The target is a Lactococcus transcription factor of the ArsR/SmtB metalloregulator family. Its binding site is a largely helical, hydrophobic surface that also includes several charged side chains.

Target sequence: MDLKTQFSDLTGFLQALGNTNRQDIIMALLDNLSCEGLRVEEIAHKINLSRPATSHHLKVLKSVNMVDFKREGTKNHYYLTHNTENIKRLKDLLDNTLEIMEEKS

Starting design, a 93-residue minibinder: NNSDPDDPNGGFTPEEKQLVRALIIALFLALILAREDPEAGIEAAKLVRAMLPPGMKPVVIRYIDDIIEAMKEGDDDKAVKLTMEFYNFVKNN

Predicted starting complex, target first:
């Protein structure tokens, strides 16, 4: 797969990761590695953001398979994805980019 | 203050913070990958180390090297804790 196609496939993923509030959410979930995850209210408190804004960011992260959730009682608990497909694709893009840079030196 | 050469305890400029946050996110992704494929995760973390520009603060280099060593040792909990410490250090400085 060429670099143009690899980048195009990852555009949504990279855009989701480029927001500082979404980065803060990812780091908050990294600090909680349990399968139980965190409720939206807990995440909002940890990153000092409103619940509606936090919920919006979690929706964006879920749309790119960065987070998932499960229902526990009456609330959704969010956790970091176990689906590493987009991360592997990003690693491959970087490997290919560095190989090209070395060949042209 | 973090760009002030007269402050021996100075932190990061806004530009340095942006770059280092991106590096930390890349390390975090490497840690997630390592849970499923430890060798690929270590390779990803080494890519982060290889992409460091010249003149990076020594504390950044030490964090990245320590995280990679923890991953090589198979100590995933230590690698995650170091990454969180790194993130909080940059956030607070």
């Amino acid at each position: 797969m060429d670099l143009k196609t690899q980048f195009s496939d990852l555009t949504g993923f990279l855009q989701a990761l480029g927001n500082t509030n979404r980065q803060d959410i990812i780091m908050a979930l990294l600090d909680n590695l349990s399968c139980e995850g965190l409720r939206v209210e807990e995440i909002a408190h940890k990153i000092n953001l409103s619940r509606p804004a936090t919920s919006h960011h979690l929706k964006v992260l879920k749309s790119v398979n960065m987070v998932d959730f499960k229902r526990e009682g009456t609330k959704n608990h969010y956790y970091l994805t176990h689906n590493t497909e987009n991360i592997k694709r990003l690693k491959d893009l970087l490997d290919n980019t560095l190989e090209i840079m070395e060949e042209k030196s | 203050n973090n760009s002030d050469p007269d402050d021996p305890n100075g932190g990061f400029t806004p530009e340095e913070k942006q770059l280092v946050r991106a590096l930390i996110i890349a390390l975090f992704l490497a840690l997630i990958l390592a849970r499923e494929d430890p060798e690929a995760g270590i390779e990803a973390a080494k890519l982060v180390r290889a992409m460091l520009p010249p003149g990076m603060k020594p504390v950044v280099i030490r964090y990245i090297d320590d995280i990679i060593e923890a991953m090589k040792e198979g100590d995933d909990d230590k690698a995650v804790k170091l990454t969180m410490e790194f993130y909080n250090f940059v956030k607070n400085n």

Binder helices 1 and 4 meet the target around M27 and L30. Helix 1 also reaches target I87, while helix 2 lies against target K91 and L98. Every structure and outcome here is a computational prediction, not a laboratory measurement.

## Mutant 1: E36H

Binder E36, in helix 1, rests against target T84. What happens with histidine there?

Result: Predicted affinity decreases. The mutant has no reliable pose, so its contacts are unknown, but losing a negative charge near target K88 may matter.

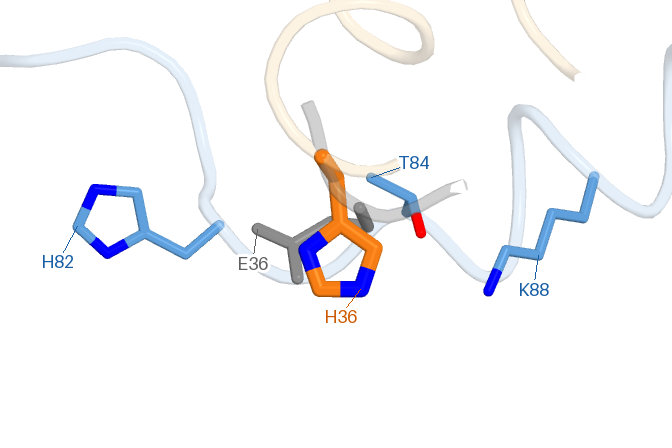
E36H beside target H82, T84 and K88, with the old side chain gray, the new one orange and target residues blue. Dashes in these pictures mark polar contacts in a single prediction; the text counts only contacts that most of the models share.

## Mutant 2: E36A

What if the same glutamate shrinks to alanine?

Result: Predicted affinity decreases here too. The binder's placement is uncertain, though a methyl group probably cannot reach target T84 as glutamate does.

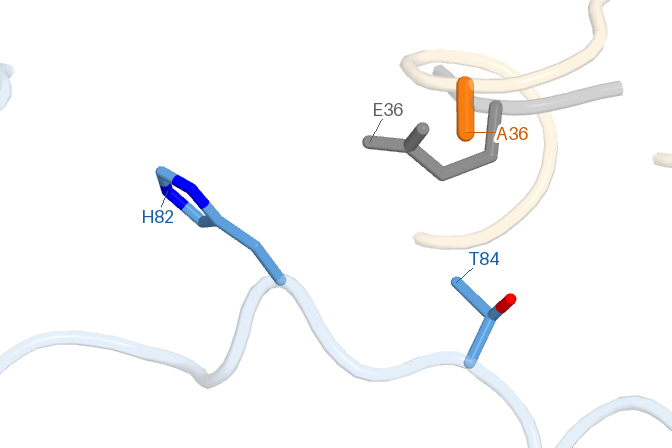
E36A with target H82 and T84.

## Mutant 3: L47A

In helix 2, binder L47 touches target L98. How does alanine compare?

Result: The mutation decreases predicted affinity. No dependable pose emerges, but shortening the side chain likely removes hydrophobic contact between the leucines.

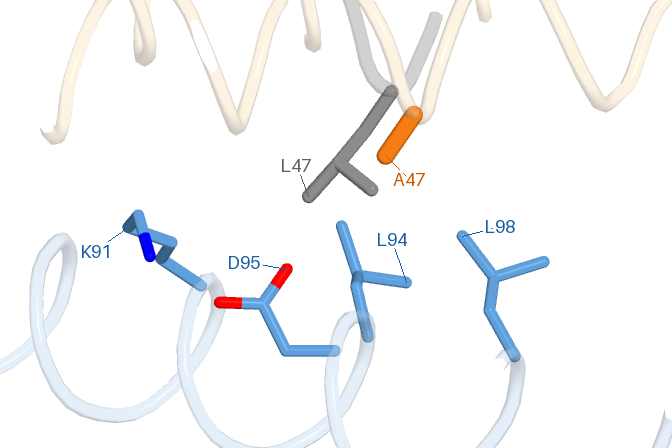
L47A with target L94, D95 and L98.

## Mutant 4: I25V, F28Y, E43V

What follows from I25V and F28Y in helix 1, with E43V in helix 2?

Result: Predicted affinity decreases sharply, and the new contacts are unresolved. Binder I25 originally meets target Q23 and M27, F28 sits among target I26, M27, L30 and L80, and E43 pairs with target K91. Shorter reach, a buried hydroxyl or the missing salt bridge could each contribute.

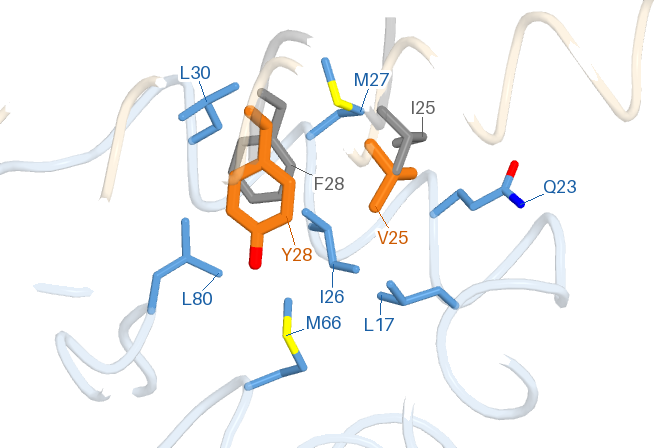
F28Y and I25V with target Q23, I26, M27, L30 and L80.

## Mutant 5: E36P

How does proline fare at binder position 36, opposite target T84?

Result: There is a large decrease in predicted affinity, with no trustworthy pose. Proline removes the carboxylate and lacks a backbone amide hydrogen, so it may also distort helix 1.

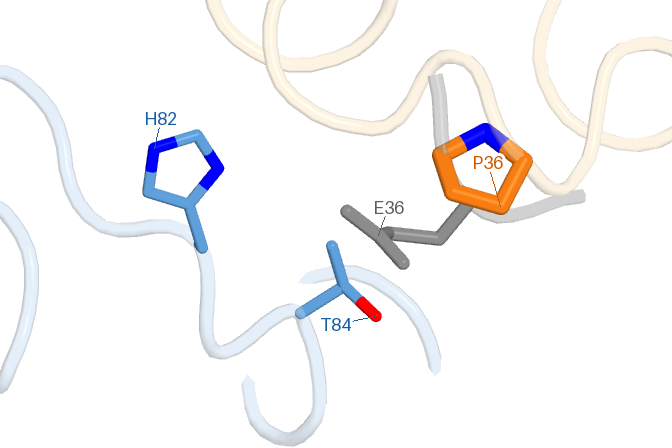
E36P laid onto the earlier design's pose, near target H82 and T84.

## Mutant 6: L29H

Binder L29, in helix 1, nestles against target M66 and I87. What does histidine do?

Result: Predicted affinity decreases greatly. Its position cannot be established, but a polar ring plausibly suits these greasy neighbours poorly.

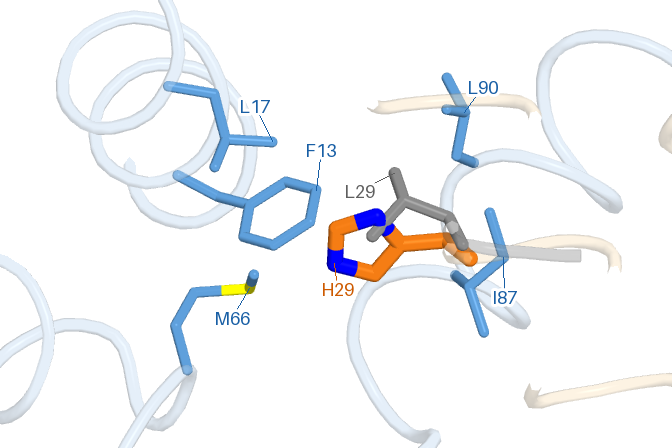
L29H among target F13, L17, M66 and I87.

## Mutant 7: P14E, E43I, A44L

What about P14E in helix 1, together with E43I and A44L in helix 2?

Result: The combination decreases predicted affinity and leaves the pose unclear. Beforehand, binder P14 makes no consistent target contact, while E43 and A44 both meet target K91. Isoleucine cannot keep the salt bridge, a possible cost that this mutant does not isolate.

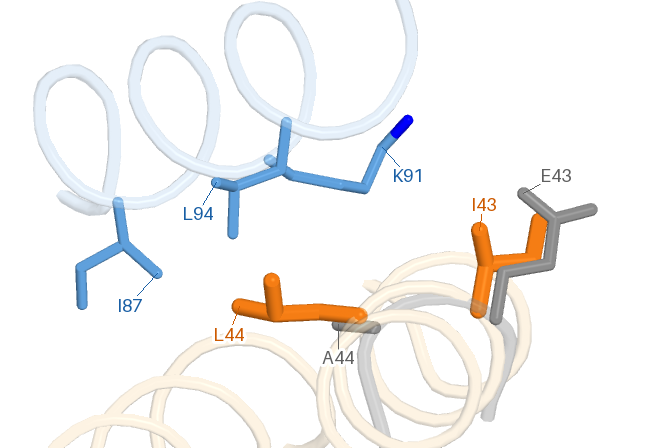
A44L and E43I with target I87, K91 and L94.

## Mutant 8: L33M

Binder L33, in helix 1, leans on target I87 and K88. How does methionine compare?

Result: Predicted affinity decreases. Without a reliable pose, we can only infer that leucine's branched shape fits better than a flexible chain.

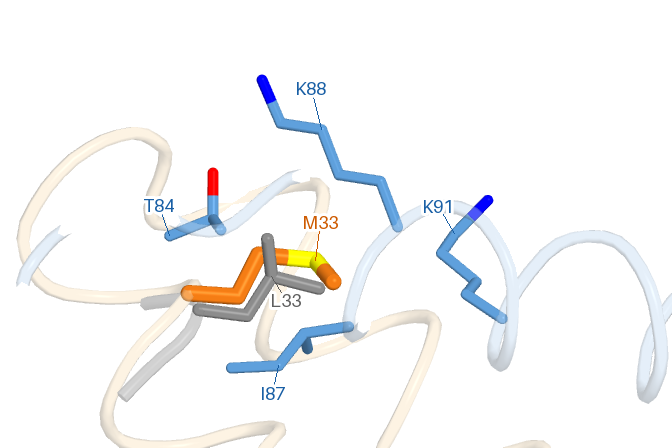
L33M with target T84, I87 and K88.

## Mutant 9: E36M

What if binder E36 becomes methionine, similar in length but uncharged?

Result: A decrease in predicted affinity follows. The new contacts are unknown, but length alone seems insufficient beside target T84.

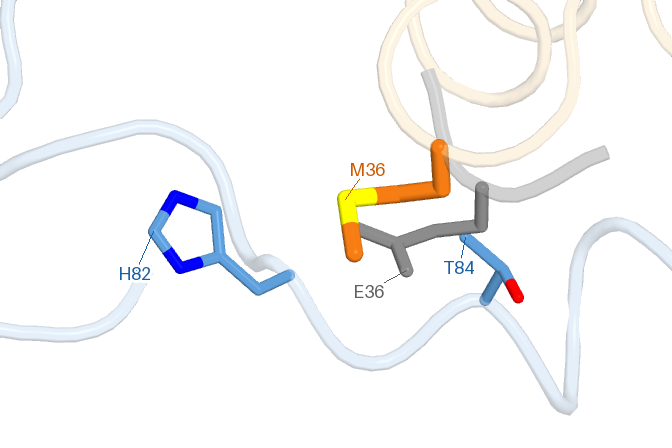
E36M with target H82 and T84.

## Mutant 10: L33W

What does tryptophan do in place of binder L33?

Result: It decreases predicted affinity. The binder cannot be placed confidently, though the broad ring may crowd target I87 and K88, where leucine fits.

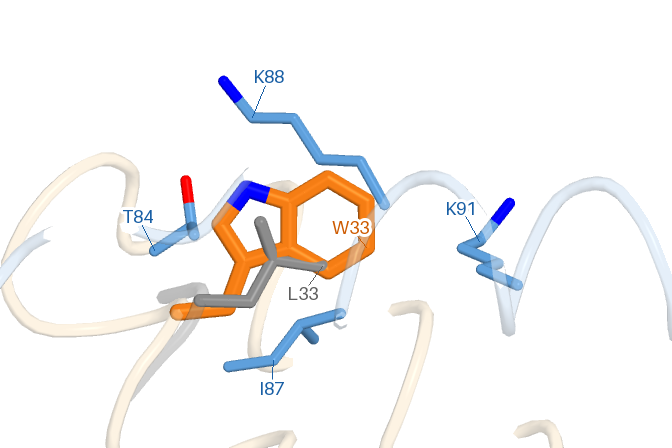
L33W with target I87, K88 and K91.

## Mutant 11: R21D

Binder R21, in helix 1, forms a salt bridge with target D24. What if it becomes aspartate?

Result: Predicted affinity decreases. The geometry is uncertain, but two acids cannot make that bridge and may repel each other.

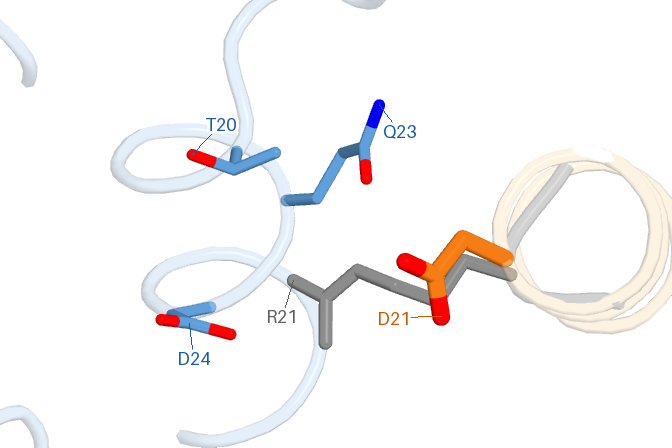
R21D laid onto the earlier design's pose, near target T20, Q23 and D24.

## Mutant 12: E36R, E43D, L47M

How do E36R, E43D and L47M behave together?

Result: Predicted affinity decreases, with no settled pose. The original residues meet target T84, K91 and L98, respectively. The effects of reversing a charge, shortening an acid and reshaping a hydrophobic side chain cannot be separated.

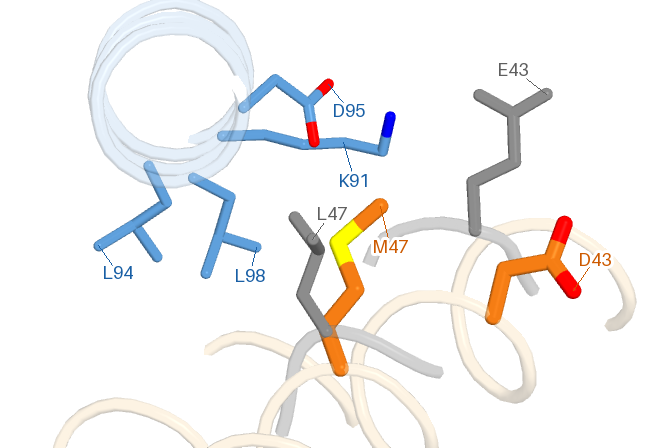
L47M and E43D with target K91, L94, D95 and L98.

## Mutant 13: T83I, M84R, Y87N

Turning to helix 4, what comes of T83I, M84R and Y87N?

Result: Together they decrease predicted affinity, and their contacts remain undetermined. Originally binder T83 grazes target M27 and L30, M84 covers both plus D31, and Y87 touches target M27 and hydrogen-bonds to D24. Adding charge at this hydrophobic patch or removing the aromatic ring could be responsible.

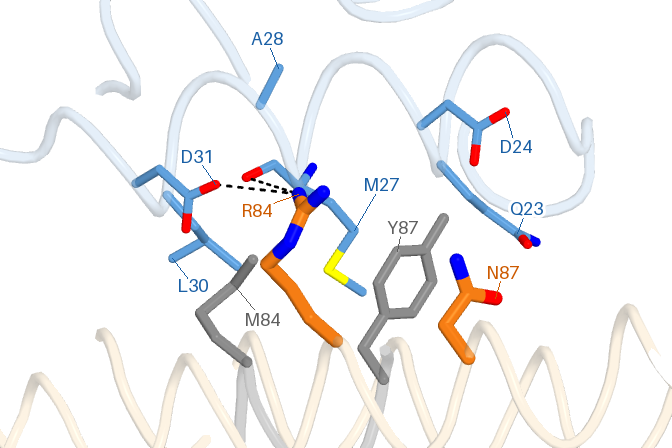
M84R and Y87N with target D24, M27, L30 and D31.

## Mutant 14: M84V

The start is still the best design so far. What does M84V alone do?

Result: Predicted affinity increases, and M84V is carried forward. Valine keeps methionine's contacts with target L30 and D31 but gives up M27. Elsewhere, binder I25, L29 and R35 gain contacts with target L17, F13 and H82, respectively, while binder R21 loses its salt bridge to target D24. The smaller side chain may let helix 1 settle differently.

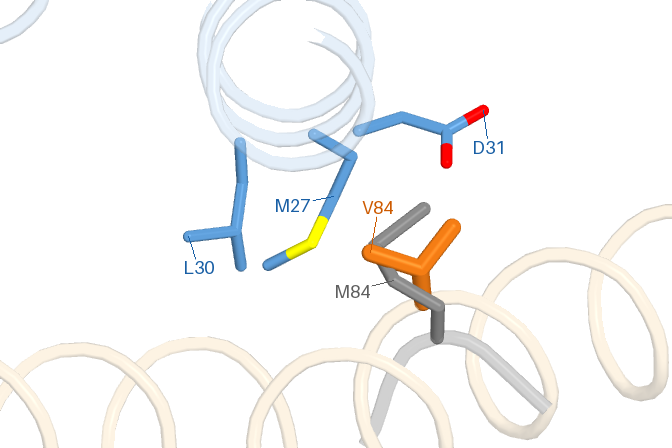
M84V with target M27, L30 and D31.

## Mutant 15: F28V

On that background, what if binder F28 becomes valine?

Result: Predicted affinity increases greatly, making this the best design so far. Valine retains contact with target I26, M27 and L30, but not M66 and L80. Binder I32 now reaches target L80, and binder A44 and M51 meet target K91 and L94, respectively, though binder R35 leaves target H82. Removing the ring plausibly lets the helices sit closer.

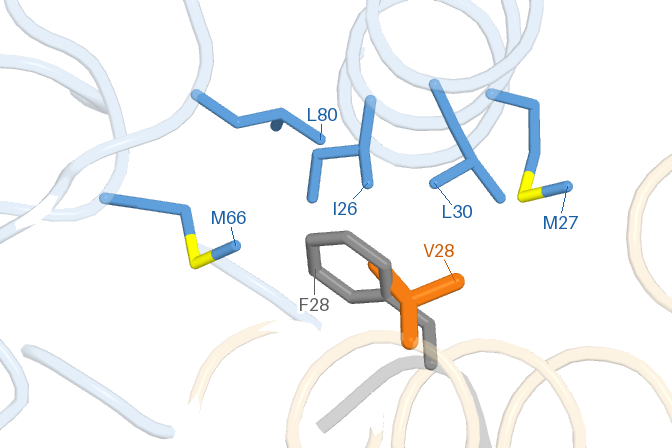
F28V with target I26, M27, L30, M66 and L80.

## Mutant 16: I24W, L47W, V80M

With both valines in place, what follows from I24W, L47W and V80M, in helices 1, 2 and 4?

Result: Predicted affinity decreases steeply, so none is kept. Binder W24 adds target Q23 and I26 to the existing M27 contact. Binder W47 keeps target L98 but loses K91 and D95, while M80 meets target L30 and L33 as valine did.

Binder R21 gains target T20, but binder V28, I32 and A44 lose target L30, L80 and K91, respectively. The combined bulk may prop the surfaces apart.

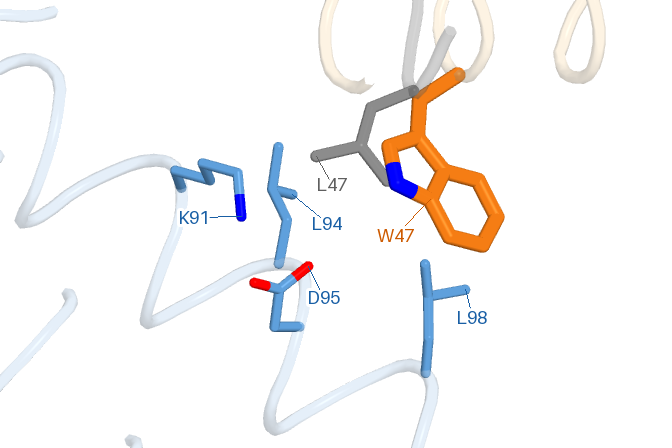
L47W with target K91, L94, D95 and L98.

## Mutant 17: A40S, A44L, M51L

What happens when helix 2 of the best design so far receives A40S, A44L and M51L?

Result: Predicted affinity increases, and all three are kept. Binder S40 only brushes target K91 and L44 rests against it, as the respective alanines did. Binder L51 keeps target L94 and L98 and adds M101, while binder L47 gains target L94. Fuller hydrophobic packing is a plausible reason, though no single mutation can take the credit.

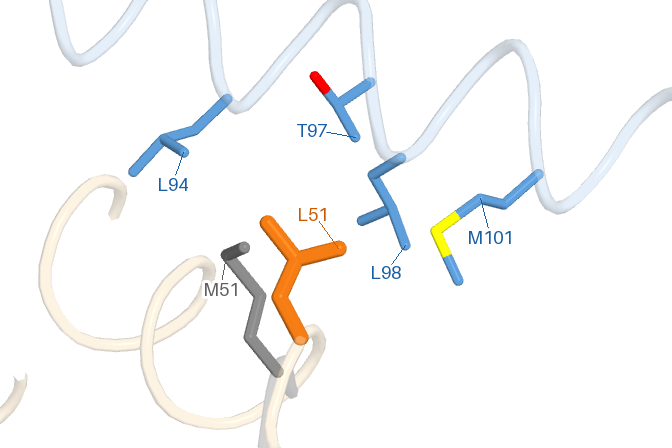
M51L with target L94, T97, L98 and M101.

## What this target wants

The overall best is mutant 17, carrying F28V, A40S, A44L, M51L and M84V. Its predicted affinity is far above the start's, and its interface is modelled with confidence.

Final sequence: NNSDPDDPNGGFTPEEKQLVRALIIALVLALILAREDPESGIELAKLVRALLPPGMKPVVIRYIDDIIEAMKEGDDDKAVKLTVEFYNFVKNN

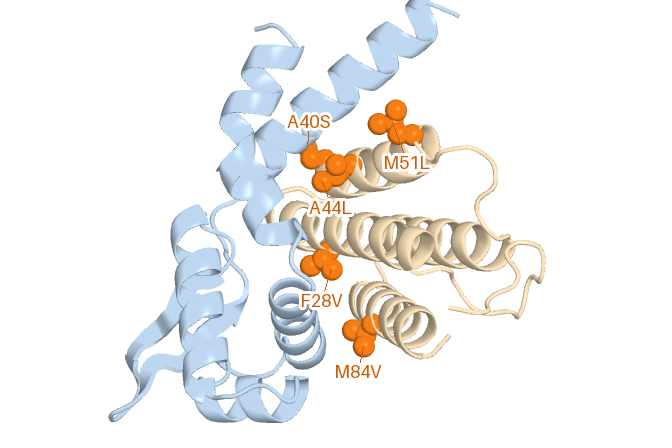
The whole final complex, with the target pale blue, the binder pale orange and side chains that differ from the start as orange spheres.

The predictions favor compact hydrophobic side chains around target L30, notably valine at binder positions 28 and 84. Binder I24, I25, I32 and V80 extend that surface, and leucines at 29 and 33 suit the patch around target I87. Along helix 2, leucines at 44, 47 and 51 together cover the target helix from K91 to M101.

Polar contacts complete the modelled interface. Binder E36 hydrogen-bonds to target T84 and forms a salt bridge with target K88, which may explain why every replacement tried fares worse. Binder E43 pairs with target K91, and binder R21 hydrogen-bonds to target T20 and Q23. Target D24 accepts a hydrogen bond from binder Y87 and pairs with the binder's own K91.

In the binder, the predictions argue against replacing E36, especially with proline, and against an acid at 21, histidine at 29, methionine or tryptophan at 33, and alanine at 47. They also disfavor enlarging positions 24, 47 and 80 together. Overall, they favor modest, branched hydrophobic side chains bordered by complementary charges.